# A nanobody against an RRM domain-containing protein

Our target is an RRM domain-containing protein from Protostomia.

Here is its sequence, possibly a single domain: MVSSLEENILESTVIRARGLPWQCTDQDVAKFFRGLDIEKGGVALCLSSQGRRNGEALVRFSTVEHRELALRRHKHHIEQRYIEVYKASGRDFLNVAGGK

And the starting nanobody, numbered sequentially along its chain: QVQLVESGGGLVQTGGSLRLSCAASGRTSSIIESGWFRQAPGKEREFVSSISWGGRYTFYANSVKGRFTISRDNAKNTVYLQMNSLKAEDTAVYYCAAETKDSTRRSGEDLPEYWGQGTQVTVSS

Folding the sequences together gives this model.
Amino acid sequence: MVSSLEENILESTVIRARGLPWQCTDQDVAKFFRGLDIEKGGVALCLSSQGRRNGEALVRFSTVEHRELALRRHKHHIEQRYIEVYKASGRDFLNVAGGK
Amino acid sequence: QVQLVESGGGLVQTGGSLRLSCAASGRTSSIIESGWFRQAPGKEREFVSSISWGGRYTFYANSVKGRFTISRDNAKNTVYLQMNSLKAEDTAVYYCAAETKDSTRRSGEDLPEYWGQGTQVTVSS
């Protein structure tokens, strides 16, 4: 199944960040992951089911290595907020970034 | 566990000033960020400003930068929004909001999770 393989590959390059300040920007997220190579358009700020920002973002890195390094920034800070970093699915990223 | 009550809204002329207050009660020690949103008739609620725990970090919507100042009085558990150089487009219901550190927040839920009832600000020419 092509979609299953594609999802597995995308899952290897995507993370979910949680705990972001309410109006955290793409640039703020990129600064948190400074030194790691984020794909162009690779920061997607998440919305709740109500259409408002929910303090989360999905980030797609250019390589598996950089995604793995990103996971090690779990509980580092943006402006004294602990930022949690988790593995995330490529489908979630495509859904948020694609405007679905 | 957190209750928010806004005050300080009213009618003011263009160029004038108002100060909004948001008094927090309940489990206020768990609050990690407080701030303000506003909603004009026929529009979606939009972010205005927020301030982190301890007051070191502040954020402003581009439309209010340089005119609005958010501040916090920890002793009173109160957050203030000083609104200067008011314009007609600032007319809206202003809502206080807060996020807490002890939340069992599910992934994907709205933030902030606590809201006041709102206070009306009307700017007339």
């Amino acid at each position: 199944m092509v979609s299953s393989l594609e999802e597995n590959i995308l899952e290897s390059t995507v993370i979910r960040a949680r705990g972001l300040p309410w109006q955290c920007t793409d640039q703020d997220v990129a600064k948190f992951f400074r030194g790691l190579d984020i794909e162009k358009g690779g920061v997607a700020l998440c919305l709740s089911s109500q259409g408002r920002r929910n303090g989360e973002a999905l980030v797609r890195f250019s390589t598996v290595e950089h995604r793995e390094l990103a996971l090690r920034r779990h509980k580092h800070h943006i402006e004294q907020r602990y930022i949690e970093v988790y593995k995330a699915s490529g489908r979630d990223f495509l859904n948020v970034a694609g405007g679905k | 566990q957190v209750q928010l009550v806004e005050s300080g809204g009213g009618l003011v002329q263009t160029g004038g000033s108002l100060r909004l207050s948001c008094a927090a009660s309940g489990r206020t020690s768990s609050i990690i960020e407080s701030g303000w949103f506003r909603q004009a008739p026929g529009k979606e609620r939009e972010f205005v400003s927020s301030i982190s725990w301890g007051g070191r970090y502040t954020f402003y919507a581009n439309s209010v930068k340089g005119r609005f100042t958010i501040s916090r009085d920890n002793a009173k558990n109160t957050v203030y929004l000083q609104m200067n150089s008011l314009k007609a487009e600032d007319t809206a219901v202003y809502y206080c909001a807060a996020e807490t550190k002890d939340s069992t927040r599910r992934s994907g839920e709205d933030l902030p999770e606590y809201w006041g009832q709102g206070t009306q600000v009307t700017v007339s020419s």

Every structure and outcome we discuss is inferred from computer predictions rather than measured.

## Around the three binding loops

Carrying Leu111→Tyr in CDR3, the binder is predicted to attach about as firmly as the starting design. That design has no reliable placement on the target, and the tyrosine only grazes target Arg52 and Asn54. We keep leucine.

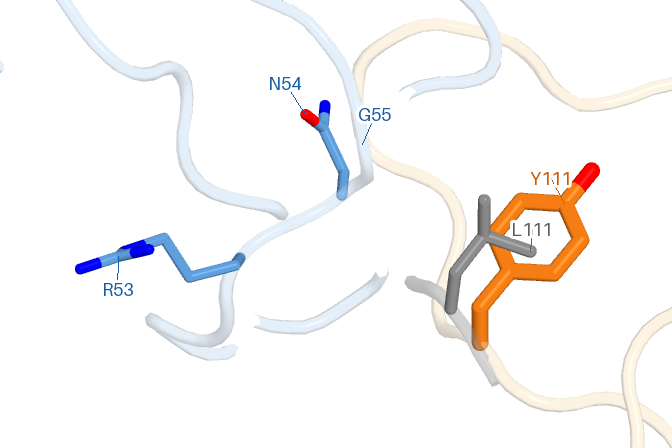
Leu111→Tyr, with the old side chain gray, the new one orange, and target Arg53, Asn54 and Gly55 blue. In every panel, a dashed line is a polar contact in that particular model; the text follows the consensus of the predictions, so the two can differ.

The short version for Gly35→Ala, in CDR1: worse predicted binding. Alanine adds a methyl group and restricts the backbone, but neither version docks convincingly, so contacts can't explain the loss. Glycine stays.

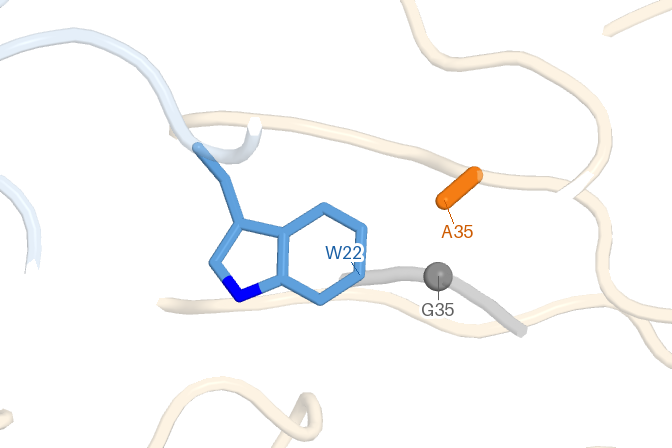
Gly35→Ala, with target Trp22.

Following Ser50→His in CDR2, the binder is expected to bind more weakly. Perhaps a ring is too bulky for this small residue's place, though without a trustworthy complex that is a guess. We keep serine.

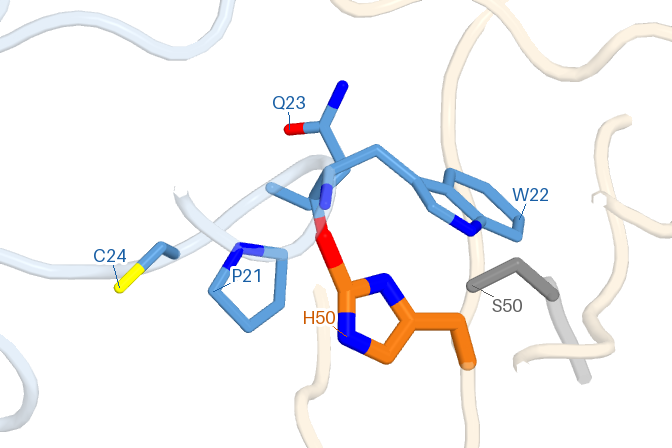
Ser50→His, with target Pro21 through Cys24.

With Arg105→Pro in CDR3, the modelled grip is about the same. We trade a flexible positive side chain for a rigid ring, and the placement remains uncertain. Arginine stays.

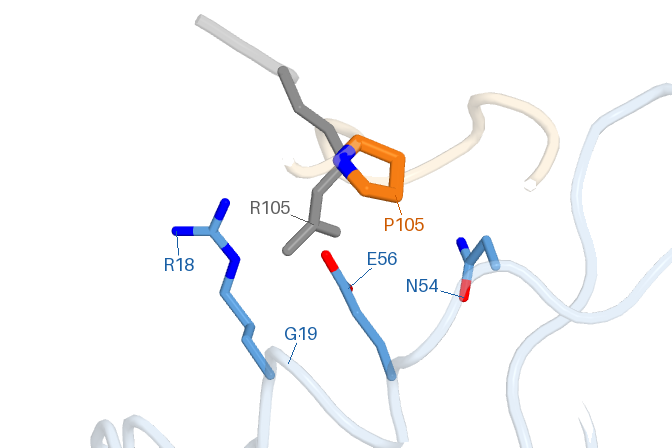
Arg105→Pro, with target Arg18, Gly19, Asn54 and Glu56.

For Ser34→Gln, in CDR1, the prediction is brief: likely no change. The longer polar side chain doesn't settle the binder onto a site, and we set it aside.

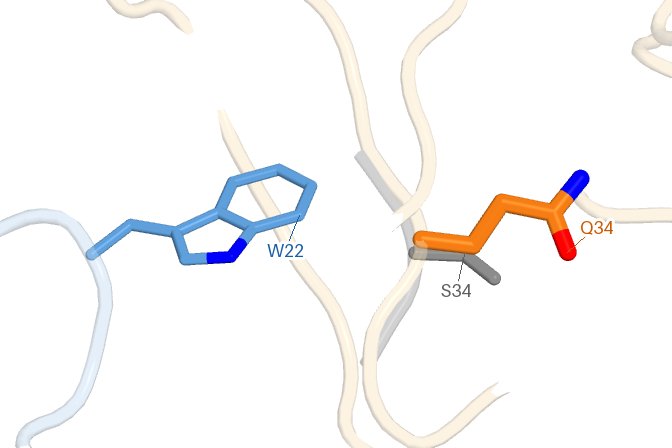
Ser34→Gln, with target Trp22.

After Tyr57→Ser in CDR2, computed binding is about as strong as before. With or without the aromatic ring, we have no dependable contacts to read. Tyrosine stays.

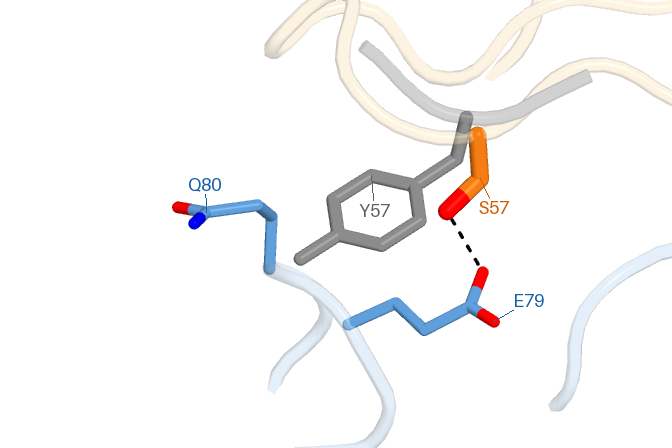
Tyr57→Ser, with target Glu79 and Gln80.

Carrying Ala97→Val at the base of CDR3, the binder is predicted to attach less firmly. A branched side chain might crowd the loop's footing, but neither complex is certain enough to tell. We still hold the starting design.

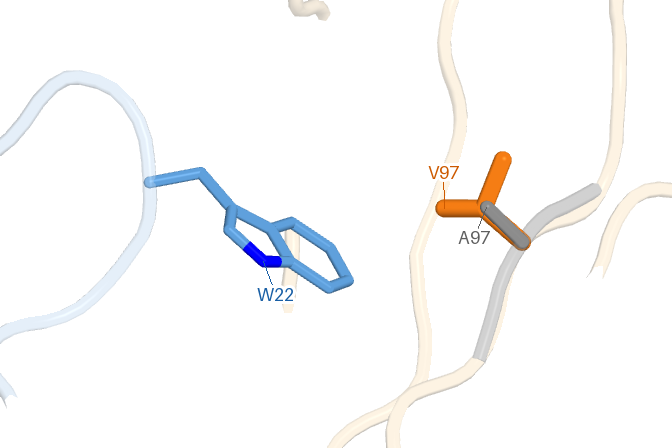
Ala97→Val, with target Trp22 and the old binder laid onto the new pose.

## CDR2 and the target's Glu79

The short version for Ser52→Leu, in CDR2: better predicted binding. With serine the binder had no clear position; now leucine rests against target Pro21 and Glu79. A proline ring and a glutamate's carbon stem both offer nonpolar surface, which leucine plausibly covers better than a small hydroxyl side chain can. This becomes the best design so far.

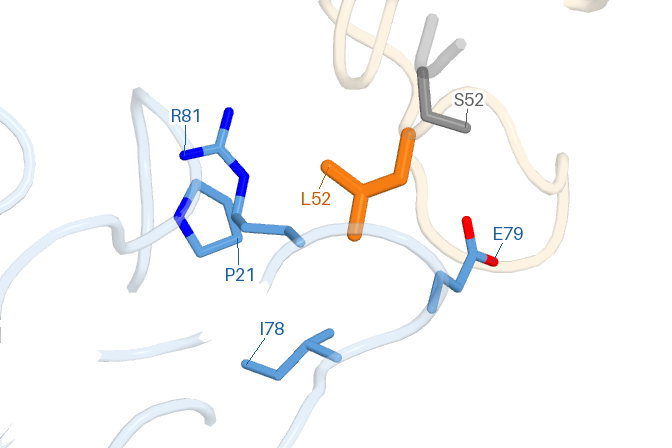
Ser52→Leu, with target Pro21, Ile78, Glu79 and Arg81.

Following Gly55→Ser in the same loop, the binder is expected to bind more weakly. Glycine only brushed target Glu79, whereas serine hydrogen-bonds to its backbone and presses on it and target Gln80. Binder Glu33 and Ser107 also gain hydrogen bonds, and Leu52 reaches target Arg81. But the backbones of binder Gly54 and Arg56 lose their hydrogen bonds to Glu79, and binder Glu109 loses its bond to the backbone of target Ser49. Glycine may allow a turn whose backbone bonds are worth more than the new contacts. We keep it.

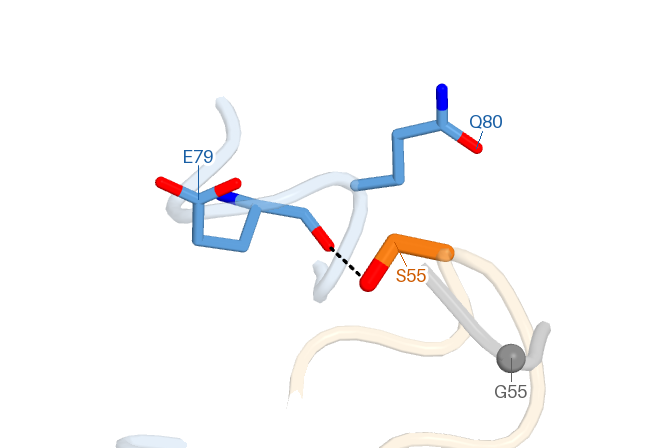
Gly55→Ser, with target Glu79 and Gln80 and the old binder laid onto the new pose.

## Along CDR3

With Ala98→Trp, the modelled attachment is about as firm as in the best design so far. For all its size, tryptophan only skims target Trp22, just as alanine did. Binder Gly55 and Arg56 pick up contacts with target Glu79, to no clear benefit, so alanine stays.

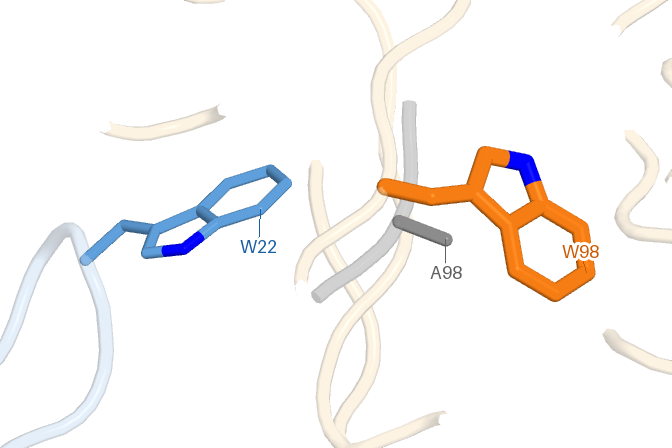
Ala98→Trp, with target Trp22.

For Glu109→Asn, the prediction in brief: likely better binding. Glutamate lay against target Ser49 and hydrogen-bonded to it; asparagine gives that up and hardly reaches target Asn54. Elsewhere, though, binder Asp110 settles against target Ser48 with a hydrogen bond, and binder Glu44 forms a salt bridge with target Arg52. The shorter, neutral residue may help by letting its neighbour sit better. We carry it forward alongside Leu52.

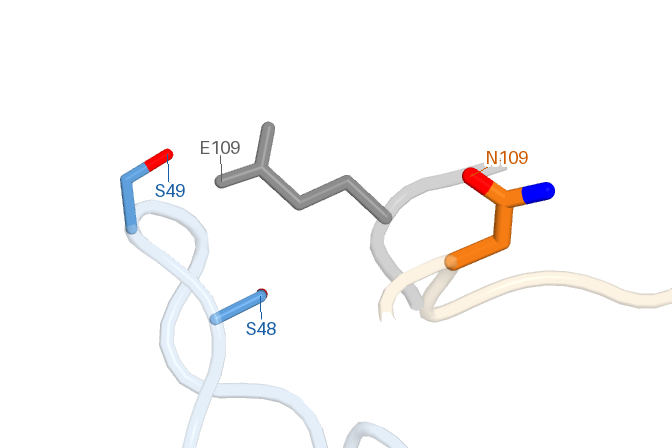
Glu109→Asn, with target Ser48 and Ser49.

## The target's stretch from Ile78 to Arg81

After Tyr57→Trp in CDR2, computed binding is about as strong as before. Tyrosine already leans on target Ile78 and Glu79, and tryptophan adds target Asp28 and Lys31. Binder Arg105 also gains a hydrogen bond to target Tyr82 and a salt bridge with target Glu84. The contacts don't explain why these additions bring no gain. We keep tyrosine.

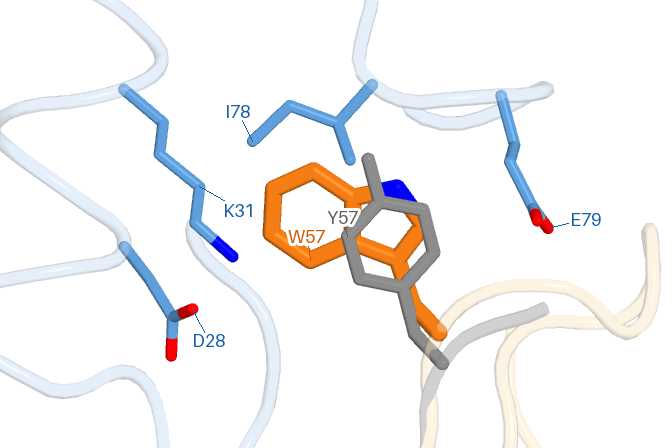
Tyr57→Trp, with target Asp28, Lys31, Ile78 and Glu79.

Carrying Ile32→Tyr in CDR1, the binder is predicted to attach far less firmly. Isoleucine nestles against target Gln80 and Arg81; with tyrosine, the whole binder loses its reliable placement. Presumably this spot takes a compact hydrophobic side chain more readily than a long aromatic one with a polar tip. Isoleucine stays.

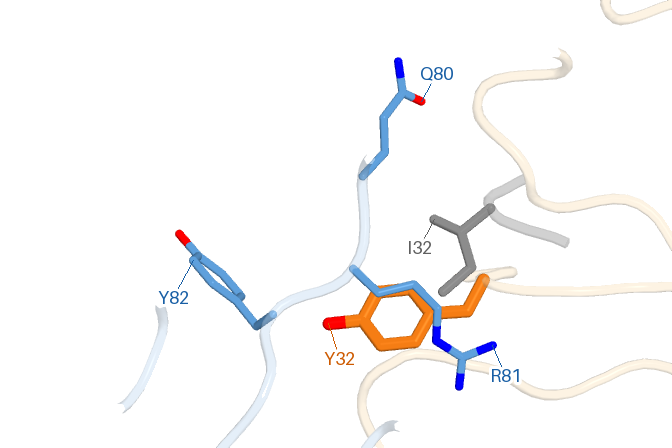
Ile32→Tyr, with target Gln80, Arg81 and Tyr82.

## Around the target's Arg52 and Trp22

The short version for Leu111→Ile, in CDR3: worse predicted binding. By now leucine lies against target Arg52. Isoleucine loses that contact and merely grazes target Trp22, while binder Asp110 stops packing against target Ser48. Branching closer to the backbone may spoil the reach toward Arg52. Tyrosine made little difference here earlier, but then there was no settled interface to disturb. Leucine stays.

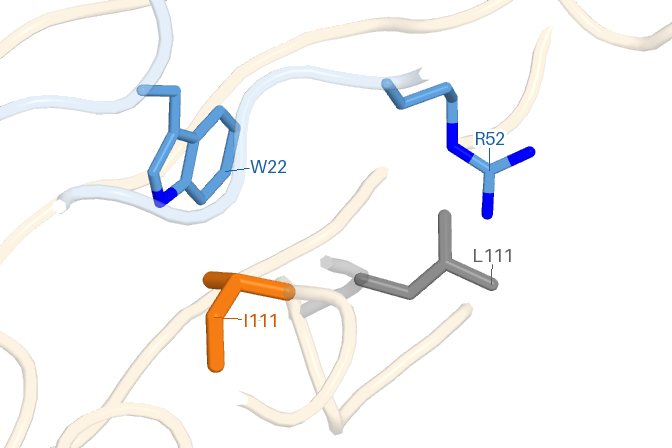
Leu111→Ile, with target Trp22 and Arg52.

Following Phe59→Trp in CDR2, the binder is expected to bind more strongly. Tryptophan preserves phenylalanine's packing against target Pro21 and Gln23, and extends to target Asp28, forming a hydrogen bond. Its ring has an NH donor that phenylalanine lacks, which probably explains the gain, even though binder Glu44 loses its salt bridge with target Arg52. We adopt this mutation.

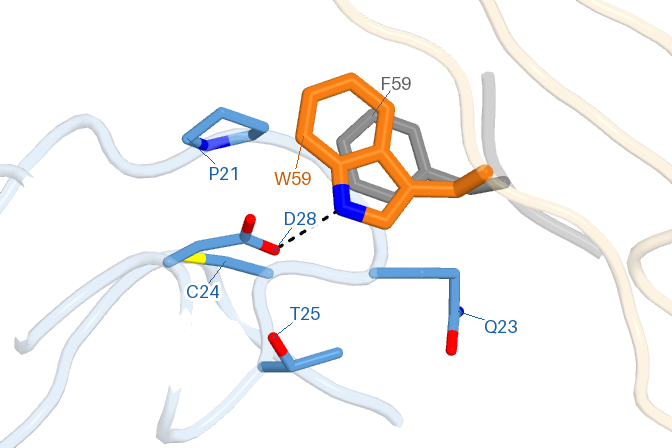
Phe59→Trp, with target Pro21, Gln23 and Asp28.

With Glu33→Lys in CDR1, the modelled attachment is far weaker. Glutamate sits against target Pro21 and Trp22, hydrogen-bonds to the Trp22 backbone, and forms a salt bridge with target Arg81. With lysine, no convincing complex remains. Its side chain cannot accept that hydrogen bond and would bring positive charge toward an arginine, a likely reason for the collapse. We keep glutamate.

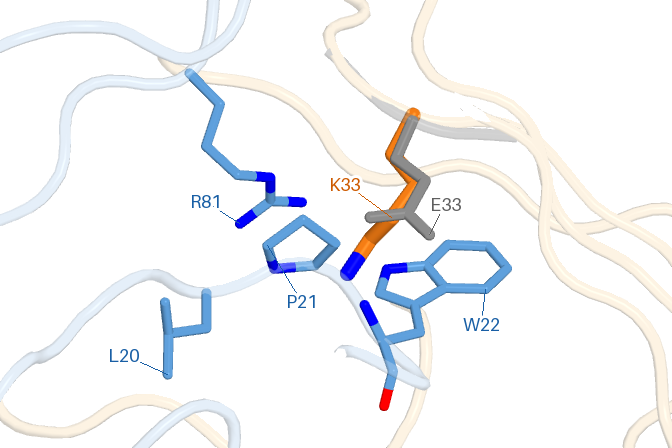
Glu33→Lys laid onto the earlier design's pose, with target Leu20, Pro21, Trp22 and Arg81.

## The whole interface

Our best design overall carries Ser52→Leu/Phe59→Trp/Glu109→Asn. It is predicted to bind far better than the start, with a confidently modelled interface.

Here is its sequence: QVQLVESGGGLVQTGGSLRLSCAASGRTSSIIESGWFRQAPGKEREFVSSILWGGRYTWYANSVKGRFTISRDNAKNTVYLQMNSLKAEDTAVYYCAAETKDSTRRSGNDLPEYWGQGTQVTVSS

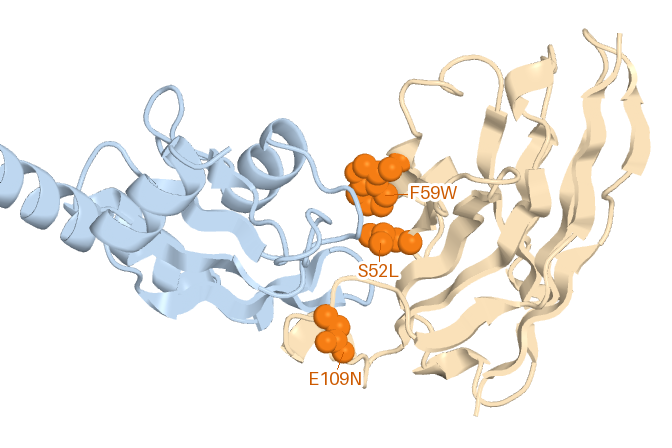
The final complex, with the target pale blue, the binder pale orange, and side chains that differ from the start as orange spheres.

So what does this target want? The predictions favor surrounding its Trp22, here with binder Glu33, Phe37, Phe47, Ser50, Glu99, Arg105 and Pro112, and meeting its Arg81 with acidic side chains at binder positions 33 and 99. Several of those residues were never varied, so their roles rest on the modelled structure alone.

In CDR2, the predictions favor hydrophobic leucine at 52 against target Pro21, Ile78 and Glu79, a glycine turn offering backbone hydrogen bonds to Glu79, and an aromatic donor at 59 for target Asp28. Position 57 takes tyrosine or tryptophan about equally. In CDR3, they favor short, neutral asparagine at 109, with binder Asp110 engaging target Ser48 and Arg52, and binder Leu111 resting on that same arginine.

Above all, they argue against positive charge at binder position 33 and a bulky ring in place of isoleucine at 32. They also disfavor serine at 55, isoleucine at 111, and the larger residues tried at 35, 50 and 97.